# Editing a minibinder against a winged helix-turn-helix transcriptional regulator

Target sequence: METPEIPKQMMLLAQEFEACRHAFTAMGDENRQRIIITMLNNPGGIRVGEITKYTNLSRPAVSHHLRILKEAGIVSMYKQGTMHFYHVDANESQWEQITGLITHINELVKEVSAKRENGERCFGKQVEEE

Starting binder, 88 residues: MDELEEIIERVEESGEELDAEMDRGGSLEEGIEVRTRFLTDVIEFFDFLQQNFNRIQDERTIERVLRALSKVKRRLRRMIDLIFRHAQ

This is the structural model for those sequences.
């Protein structure tokens, strides 16, 4: 019936961010970014031992970070025999969540901009002088 | 000083550094520190919004938050496009 107030829409954005938090947290680490970049330079997939060459990390550290990236839905693994190959493969669900957040922010900003062009008040409560 | 203002200033500062890094057109490796700092600040910003949205009621504060969100959105989209363009 009624359009949500802007403060309520901000709360919904923050809740939507929670669905993406795992991905942003996983990418918010310098070593994990180095691993992501290494995998992007090897798009067919790369093994833990090869990642250590480019990242200055021990084998156990690389494995730990790959687990985090995999759990965040940024990286996928496939097997050939006993070898495990990792590659960047943000699954549809993770990218849909991130894309949805970005789209929702854009729509909110556009809504506010449109109301300002029409001279409408689009914010919640006005600031009282007192 | 307002805690919200400090959080916004931090994410805007790291966002400006991110813009400058992306404008230089360097390698993805060269941007690691700046992207990490920006993402950390973005997480803190959304954490604050989630915990404090009931306190964000006046027009000036709402406008400040929306301006910050607009910049975060633009920078996130640009950063993601840059990173995953290299996957092509």
């Amino acid at each position: 019936m009624e359009t949500p107030e802007i403060p309520k829409q901000m709360m919904l954005l923050a809740q939507e961010f929670e669905a993406c938090r795992h991905a942003f947290t996983a990418m918010g680490d310098e070593n994990r970014q180095r691993i992501i970049i290494t995998m992007l330079n090897n798009p067919g997939g790369i093994r833990v031992g090869e990642i250590t060459k480019y990242t200055n990390l021990s084998r156990p550290a690389v494995s730990h970070h790959l687990r985090i990236l995999k759990e965040a839905g940024i990286v996928s693994m496939y097997k050939q025999g006993t070898m495990h190959f990792y590659h960047v493969d943000a699954n549809e669900s993770q990218w849909e969540q991130i894309t949805g957040l970005i789209t929702h922010i854009n729509e909110l900003v556009k809504e506010v901009s449109a109301k300002r062009e029409n001279g409408e008040r689009c914010f919640g409560k006005q600031v009282e002088e007192e | 000083m307002d805690e919200l203002e400090e959080i916004i200033e931090r994410v805007e500062e790291s966002g400006e550094e991110l813009d400058a890094e992306m404008d230089r057109g360097g390698s993805l490796e060269e941007g690691i520190e700046v992207r990490t700092r920006f993402l950390t600040d973005v997480i803190e910003f959304f954490d604050f919004l989630q915990q404090n949205f009931n306190r964000i009621q006046d027009e000036r504060t709402i406008e400040r938050v929306l301006r910050a969100l607009s910049k975060v959105k633009r920078r996130l989209r640009r950063m993601i496009d840059l990173i995953f363009r290299h996957a092509q």

The binder meets a largely helical surface. Its second helix runs past target Phe17, Arg21, Phe24 and Ile37, and its third past target Met10, Trp95, Ile102 and Phe123. All structures are computed, and binding changes come from a prediction model's assessment of each interface rather than from measurement.

Each candidate is compared with the template, the best design so far. Edited residues are the binder's, and the partners they contact are the target's.

## Candidate 1

The edits are phenylalanine 46 to threonine, against Phe17, and alanine 87 to methionine, barely reaching Leu40.

The candidate is predicted to bind much more weakly. Thr46 retains Phe17, and Met87 reaches Leu40, Val88 and Ala90. Binder Ile43 loses Phe17, but the contacts hardly explain so large a drop.

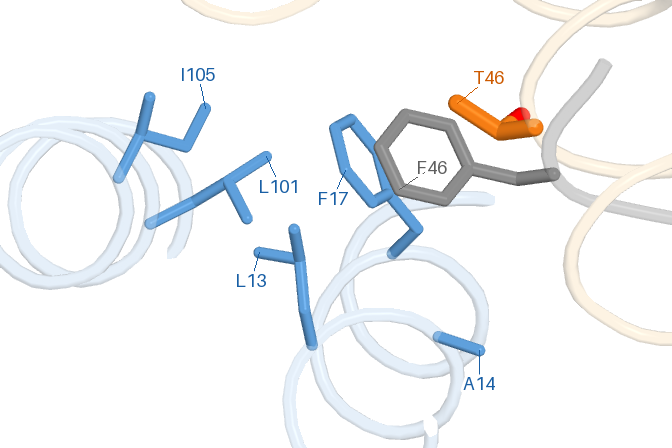
Phenylalanine 46 to threonine near Phe17, with old side chain gray, new orange and target residues blue. Here and below, any dashes link polar atoms that lie close in one sampled model; the text follows the consensus of the predictions, so the two can differ.

## Candidate 2

Leucine 28 to valine and phenylalanine 53 to proline accompany glutamate 59 to aspartate and leucine 69 to tyrosine. The originals touch Ile37, Met11, Phe123 and Leu13, respectively.

Predicted binding is much weaker, although Asp59 hydrogen-bonds to the target backbone and Tyr69 adds Met10 and Ile105. Proline, lacking a backbone NH, may disturb the second helix.

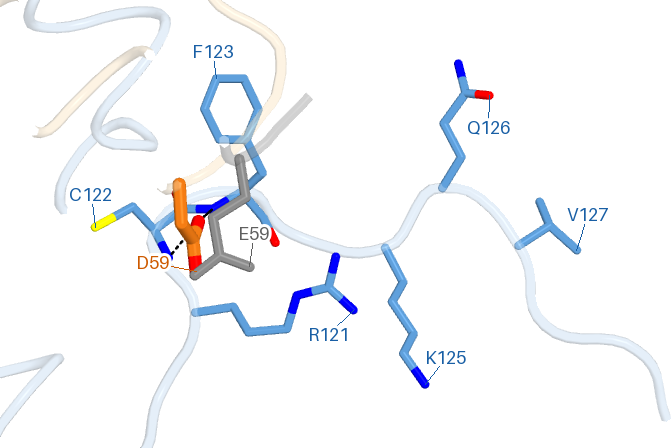
Glutamate 59 to aspartate near Arg121, Cys122 and Phe123.

## Candidate 3

Glutamate 17 to alanine lies outside the interface. Phenylalanine 46 to leucine, phenylalanine 53 to isoleucine and phenylalanine 84 to leucine replace rings against Phe17, Met11 and the Val88/Trp95 pair, respectively.

This combination is expected to bind more weakly. Ile53 adds Met10, and Leu84 trades Val88 for Ala90. Binder Glu59 and Glu63 lose Phe123, which may contribute.

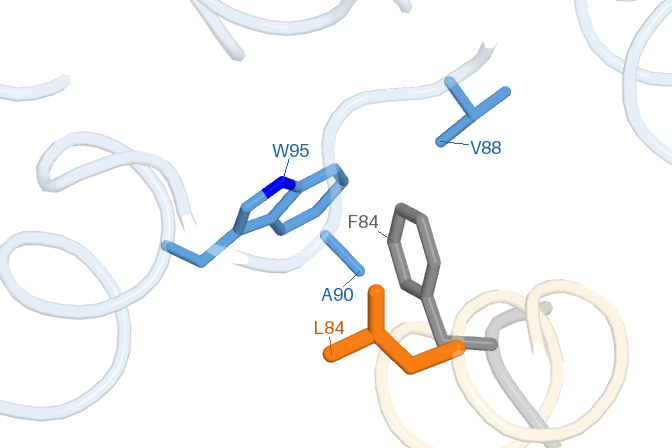
Phenylalanine 84 to leucine near Val88, Ala90 and Trp95.

## Candidate 4

Isoleucine 32 to arginine alters packing on Glu30, Gln33, Arg34 and Ile37. Serine 70 to glutamate borders Val109, while lysine 73 to alanine removes a hydrogen-bond partner of Asn106.

The model predicts weaker binding. Arg32 forms a salt bridge with Glu30 but loses Ile37 and approaches the like-charged Arg34, plausibly a poor trade. Binder contacts with Phe123 also disappear.

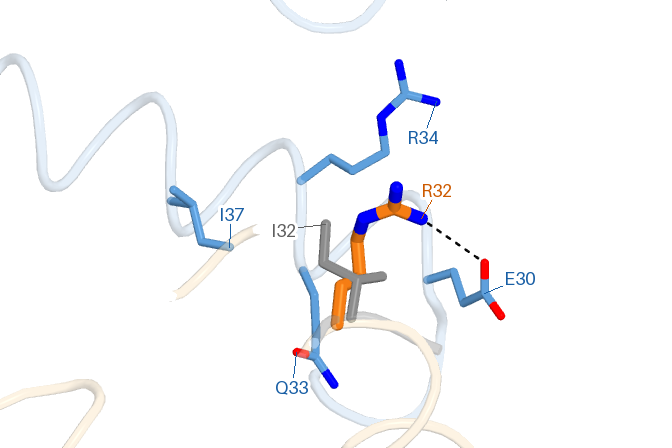
Isoleucine 32 to arginine near Glu30, Arg34 and Ile37.

## Candidate 5

Isoleucine 32 to tyrosine, beside Ile37, joins glutamate 63 to phenylalanine, lysine 73 to leucine and leucine 76 to phenylalanine. The last three originally contact Arg116, Asn106 and Phe24, respectively.

The candidate is predicted to bind more weakly, and its pose shifts. Leu73 and Phe76 gain hydrophobic partners, perhaps too little to offset the lost Arg116 salt bridge and Asn106 hydrogen bond.

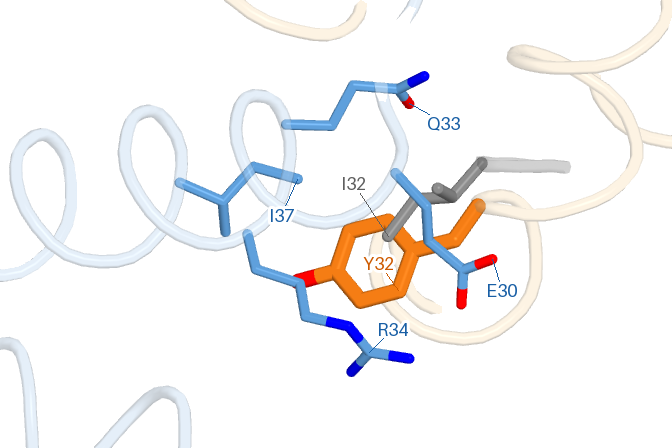
Isoleucine 32 to tyrosine near Gln33, Arg34 and Ile37.

## Candidate 6

Phenylalanine 53 to isoleucine, on Met11, comes with lysine 73 to alanine, beside Asn106. Phenylalanine 84 to arginine, on Val88 and Trp95, comes with alanine 87 to methionine, near Leu40.

Predicted to bind more tightly, this becomes the template. Ile53 adds Pro7 and Met10, Ala73 retains Ile102 and Ile105, Arg84 retains Trp95, and Met87 spans Leu40, Val88, Ala90 and Trp95. Broader hydrophobic packing may help, though three of these edits also occur in weaker candidates.

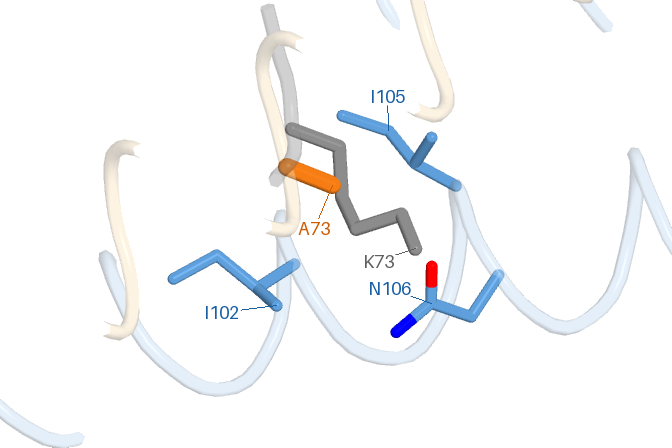
Lysine 73 to alanine near Ile102, Ile105 and Asn106.

## Candidate 7

Isoleucine 83 to methionine changes a residue grazing Leu40 and Trp95. Methionine 87 to glutamine replaces the side chain lying across Val88 and Ala90.

Computed binding weakens sharply. Gln87 only brushes Pro43, and binder Arg35 and Thr36 lose their hydrogen bonds to Gln33. A polar amide probably suits methionine's hydrophobic patch poorly.

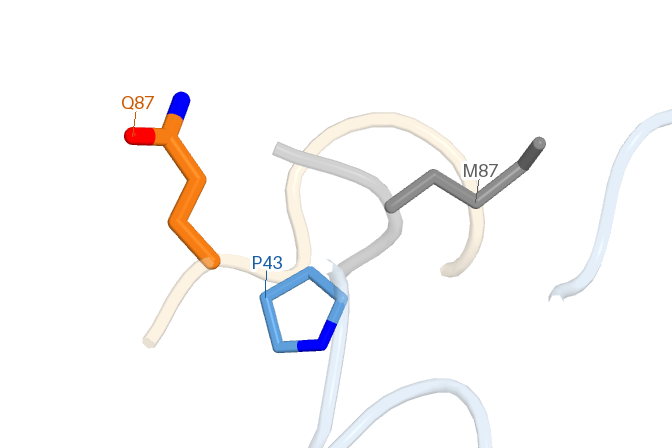
Methionine 87 to glutamine near Pro43, with the old binder superposed on the new pose.

## Candidate 8

Glutamate 33 to lysine lies near Glu30, and threonine 36 to glutamine replaces a hydrogen-bond partner of Gln33. Glutamate 63 to lysine borders Arg116, and alanine 73 to tyrosine faces Ile102 and Ile105.

Binding is predicted to be far weaker, with no reliable placement of the binder. Crowding by Tyr73 or repulsion between Lys63 and Arg116 is conceivable, but no contacts can confirm either.

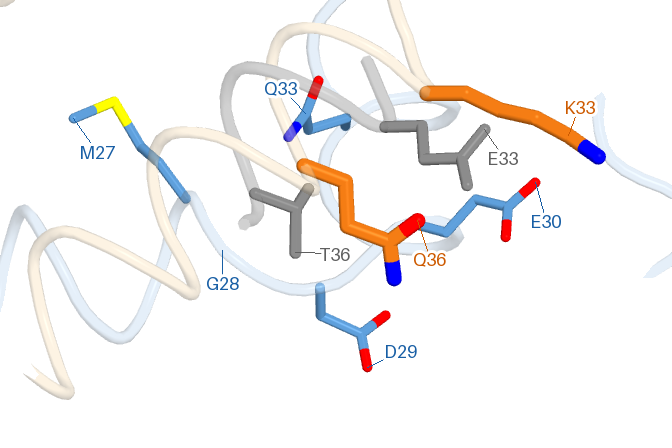
Threonine 36 to glutamine and glutamate 33 to lysine near Glu30 and Gln33.

## Candidate 9

The edits are threonine 40 to histidine, barely meeting Gly28, and isoleucine 62 to methionine, on Pro7 and Met10.

The pair is predicted to bind more tightly and is carried forward. His40 hydrogen-bonds to the Gly28 backbone, while Met62 contacts Met10, Cys122 and Phe123. Binder Glu59 also bonds to the Phe123 backbone. Either edit may help by securing a target loop.

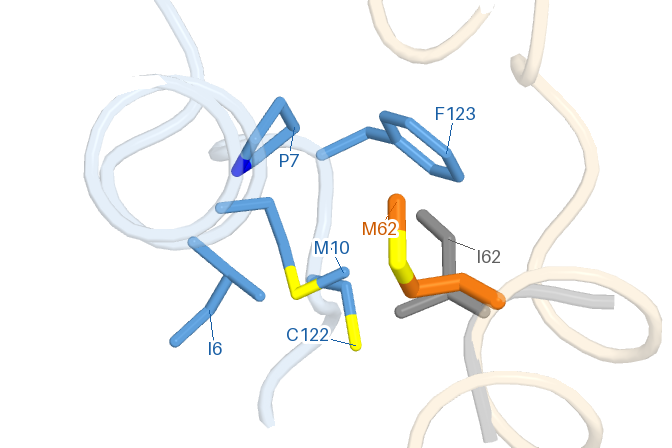
Isoleucine 62 to methionine near Met10, Cys122 and Phe123.

## Candidate 10

Aspartate 47 to isoleucine replaces Arg21's salt-bridge partner. Glutamine 57 to phenylalanine and aspartate 58 to glutamine alter a loop skimming Phe123, and serine 70 to threonine faces Val109.

Predicted binding falls steeply, leaving the pose uncertain. Isoleucine cannot pair with Arg21, one possible cause.

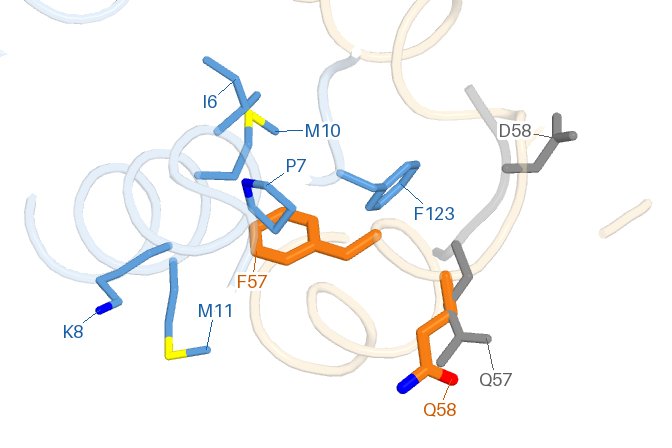
Glutamine 57 to phenylalanine and aspartate 58 to glutamine near Pro7 and Phe123, superposed on the template's pose.

## Candidate 11

Isoleucine 32 to histidine, beside Ile37, accompanies glutamate 33 to asparagine, beside Glu30, and arginine 84 to tyrosine, on Trp95.

The candidate is expected to bind much more weakly. Asn33 removes a like-charge pairing, but His32 loses Ile37 and Tyr84 scarcely reaches Trp95. The lost packing probably outweighs that relief.

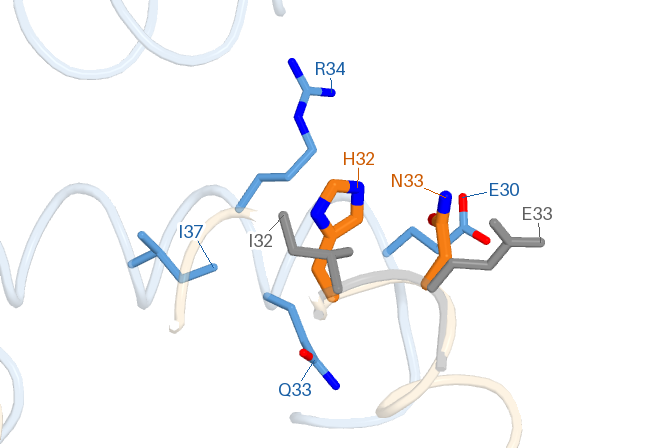
Isoleucine 32 to histidine and glutamate 33 to asparagine near Glu30 and Ile37.

## Candidate 12

Leucine 28 to phenylalanine and aspartate 47 to tyrosine join glutamine 57 to histidine and arginine 84 to asparagine. The originals contact Ile37, Arg21, Phe123 (faintly) and Trp95, respectively.

Much weaker binding is predicted. Phe28 adds Leu40, but Tyr47 finds no stable partner and Asn84 leaves Trp95. Losing the Arg21 pairing is again a plausible cost.

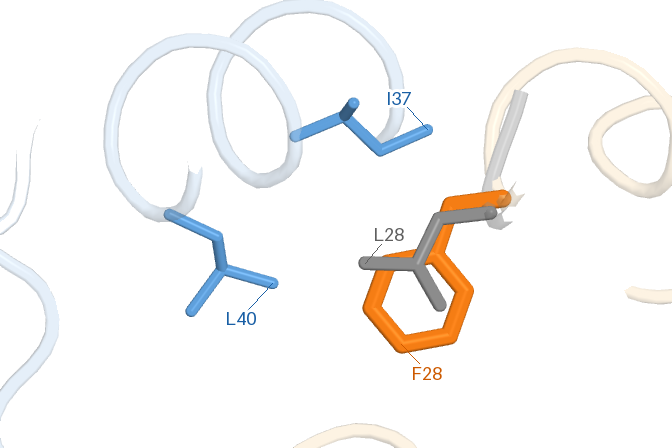
Leucine 28 to phenylalanine near Ile37 and Leu40.

## Candidate 13

Glycine 31 to threonine, which has no lasting partner, accompanies isoleucine 32 to arginine, against Glu30, Gln33, Arg34 and Ile37.

The candidate is predicted to bind more weakly. Arg32 pairs with Glu30 and retains Ile37, but binder Thr36 loses its Gln33 hydrogen bond. This site may prefer a compact hydrophobic residue, though Thr31 could also contribute.

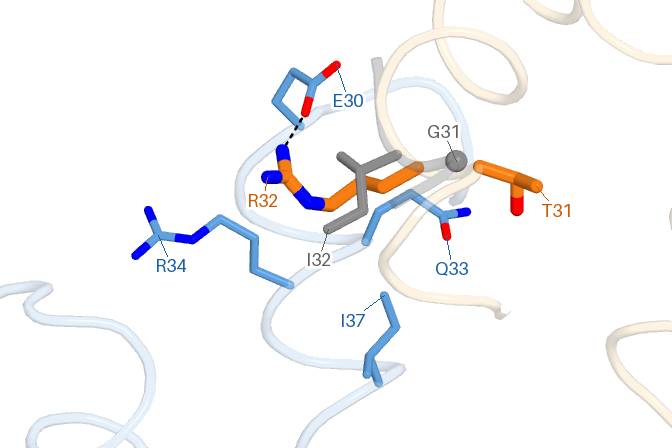
Isoleucine 32 to arginine and glycine 31 to threonine near Glu30, Gln33 and Ile37.

## Candidate 14

Phenylalanine 46 to threonine faces Phe17. Glutamine 50 to serine shortens a hydrogen-bond partner of Glu18 and Arg21, and leucine 69 to methionine lies against Met10 and Ile105.

Tighter predicted binding makes this the template. Ser50 keeps the Glu18 bond, Met69 adds Leu13 and Phe17, and binder Val42, Phe45 and Leu49 gain contacts. Smaller residues at 46 and 50 may let the helix settle closer, although Thr46 brought no gain in candidate 1's combination.

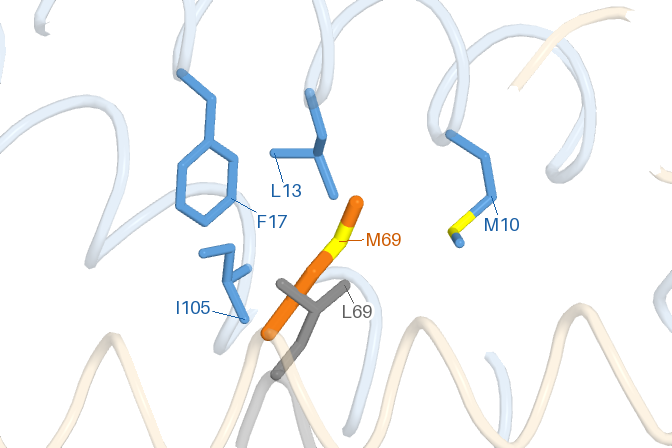
Leucine 69 to methionine near Met10, Leu13, Phe17 and Ile105.

## Candidate 15

The edits are leucine 28 to isoleucine, on Ile37, and isoleucine 53 to valine, on Met11 and Ala14.

Predicted binding is essentially unchanged, and the template stays. Both positions keep their partners and Val53 adds Met10, suggesting that similar aliphatic residues serve equally well.

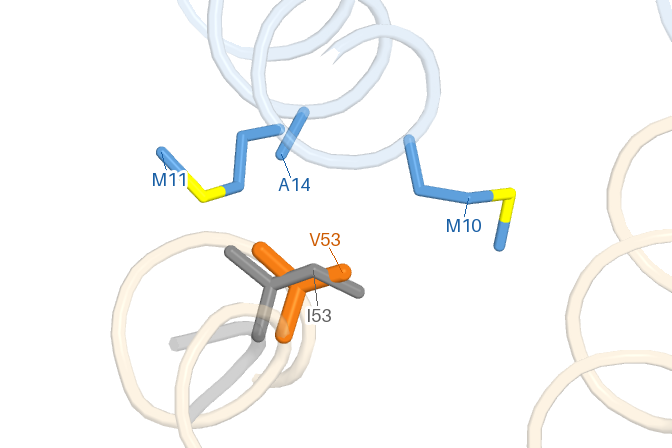
Isoleucine 53 to valine near Met10, Met11 and Ala14.

## Candidate 16

Glutamate 33 to proline lies at the edge of Glu30. Aspartate 47 to asparagine faces Arg21, and leucine 49 to isoleucine faces Ala14 and Phe17.

The candidate is predicted to bind about as tightly as the template, which is retained. Ile49 preserves the packing, and Asn47 hydrogen-bonds to Arg21, so a neutral polar partner may suffice there.

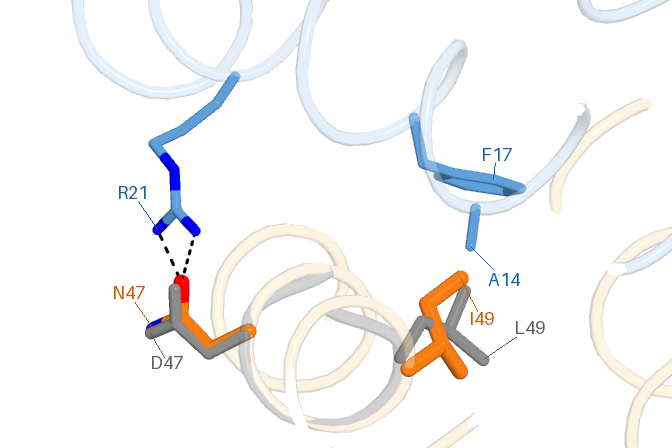
Leucine 49 to isoleucine and aspartate 47 to asparagine near Ala14, Phe17 and Arg21.

## Candidate 17

Threonine 46 to asparagine faces Phe17, methionine 62 to isoleucine faces Met10 and Phe123, and isoleucine 80 to tryptophan faces Trp95 and Ile98.

Modelled binding weakens. Asn46 bonds to Glu18 and Trp80 adds Met27, Ala90 and Gln94, but binder Val65 and Met69 lose Met10. The bulky indole may disturb packing farther along the helix.

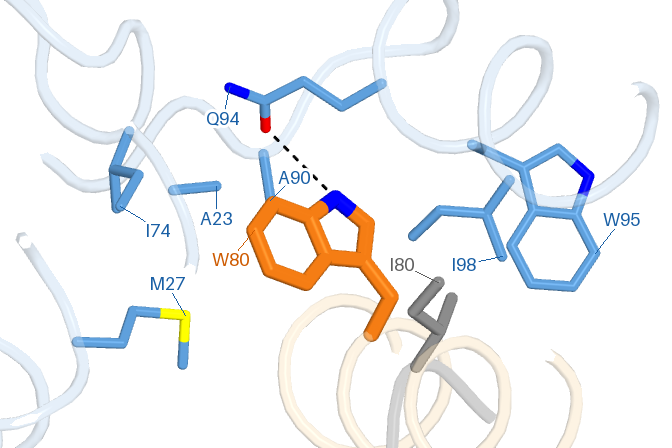
Isoleucine 80 to tryptophan near Met27, Trp95 and Ile98.

## What the predictions favor

Candidate 14, which accumulates the edits of candidates 6 and 9, is the best design. It has a confidently modelled interface and is predicted to bind much more tightly than the starting binder.

Final sequence: MDELEEIIERVEESGEELDAEMDRGGSLEEGIEVRTRFLHDVIEFTDFLSQNINRIQDERTMERVLRAMSKVARRLRRMIDLIRRHMQ

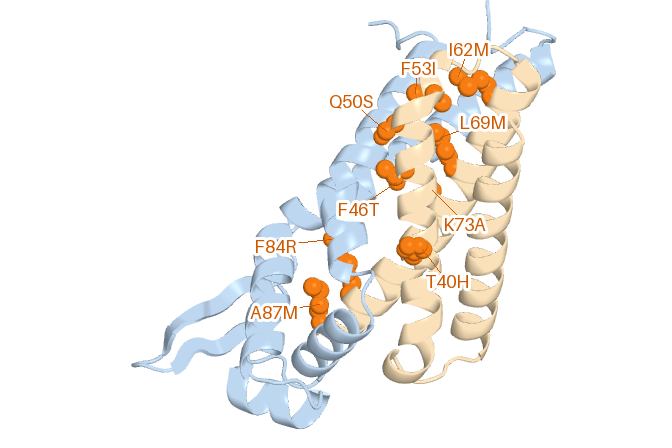
The final complex, with target pale blue, binder pale orange and changed side chains as orange spheres.

Because edits came in groups, individual preferences remain inferences. The predictions favor aliphatic residues at binder positions 28 and 32 against target Ile37, and at 49 and 53 around target Ala14. Flexible methionines suit binder position 62 against target Met10 and Phe123, 69 against Leu13 and Phe17, and 87 against Val88 and Ala90. Small residues fit at binder positions 46, 50 and 73.

Polar contacts complete the interface: binder Arg35 and Thr36 with target Gln33, Asp47 or Asn47 with Arg21, Ser50 with Glu18, and Glu59 and Glu63 with Arg116. The predictions disfavor combinations placing charged or aromatic residues at binder position 32, hydrophobic ones at 47, glutamine at 87, or large rings at 73 or 80.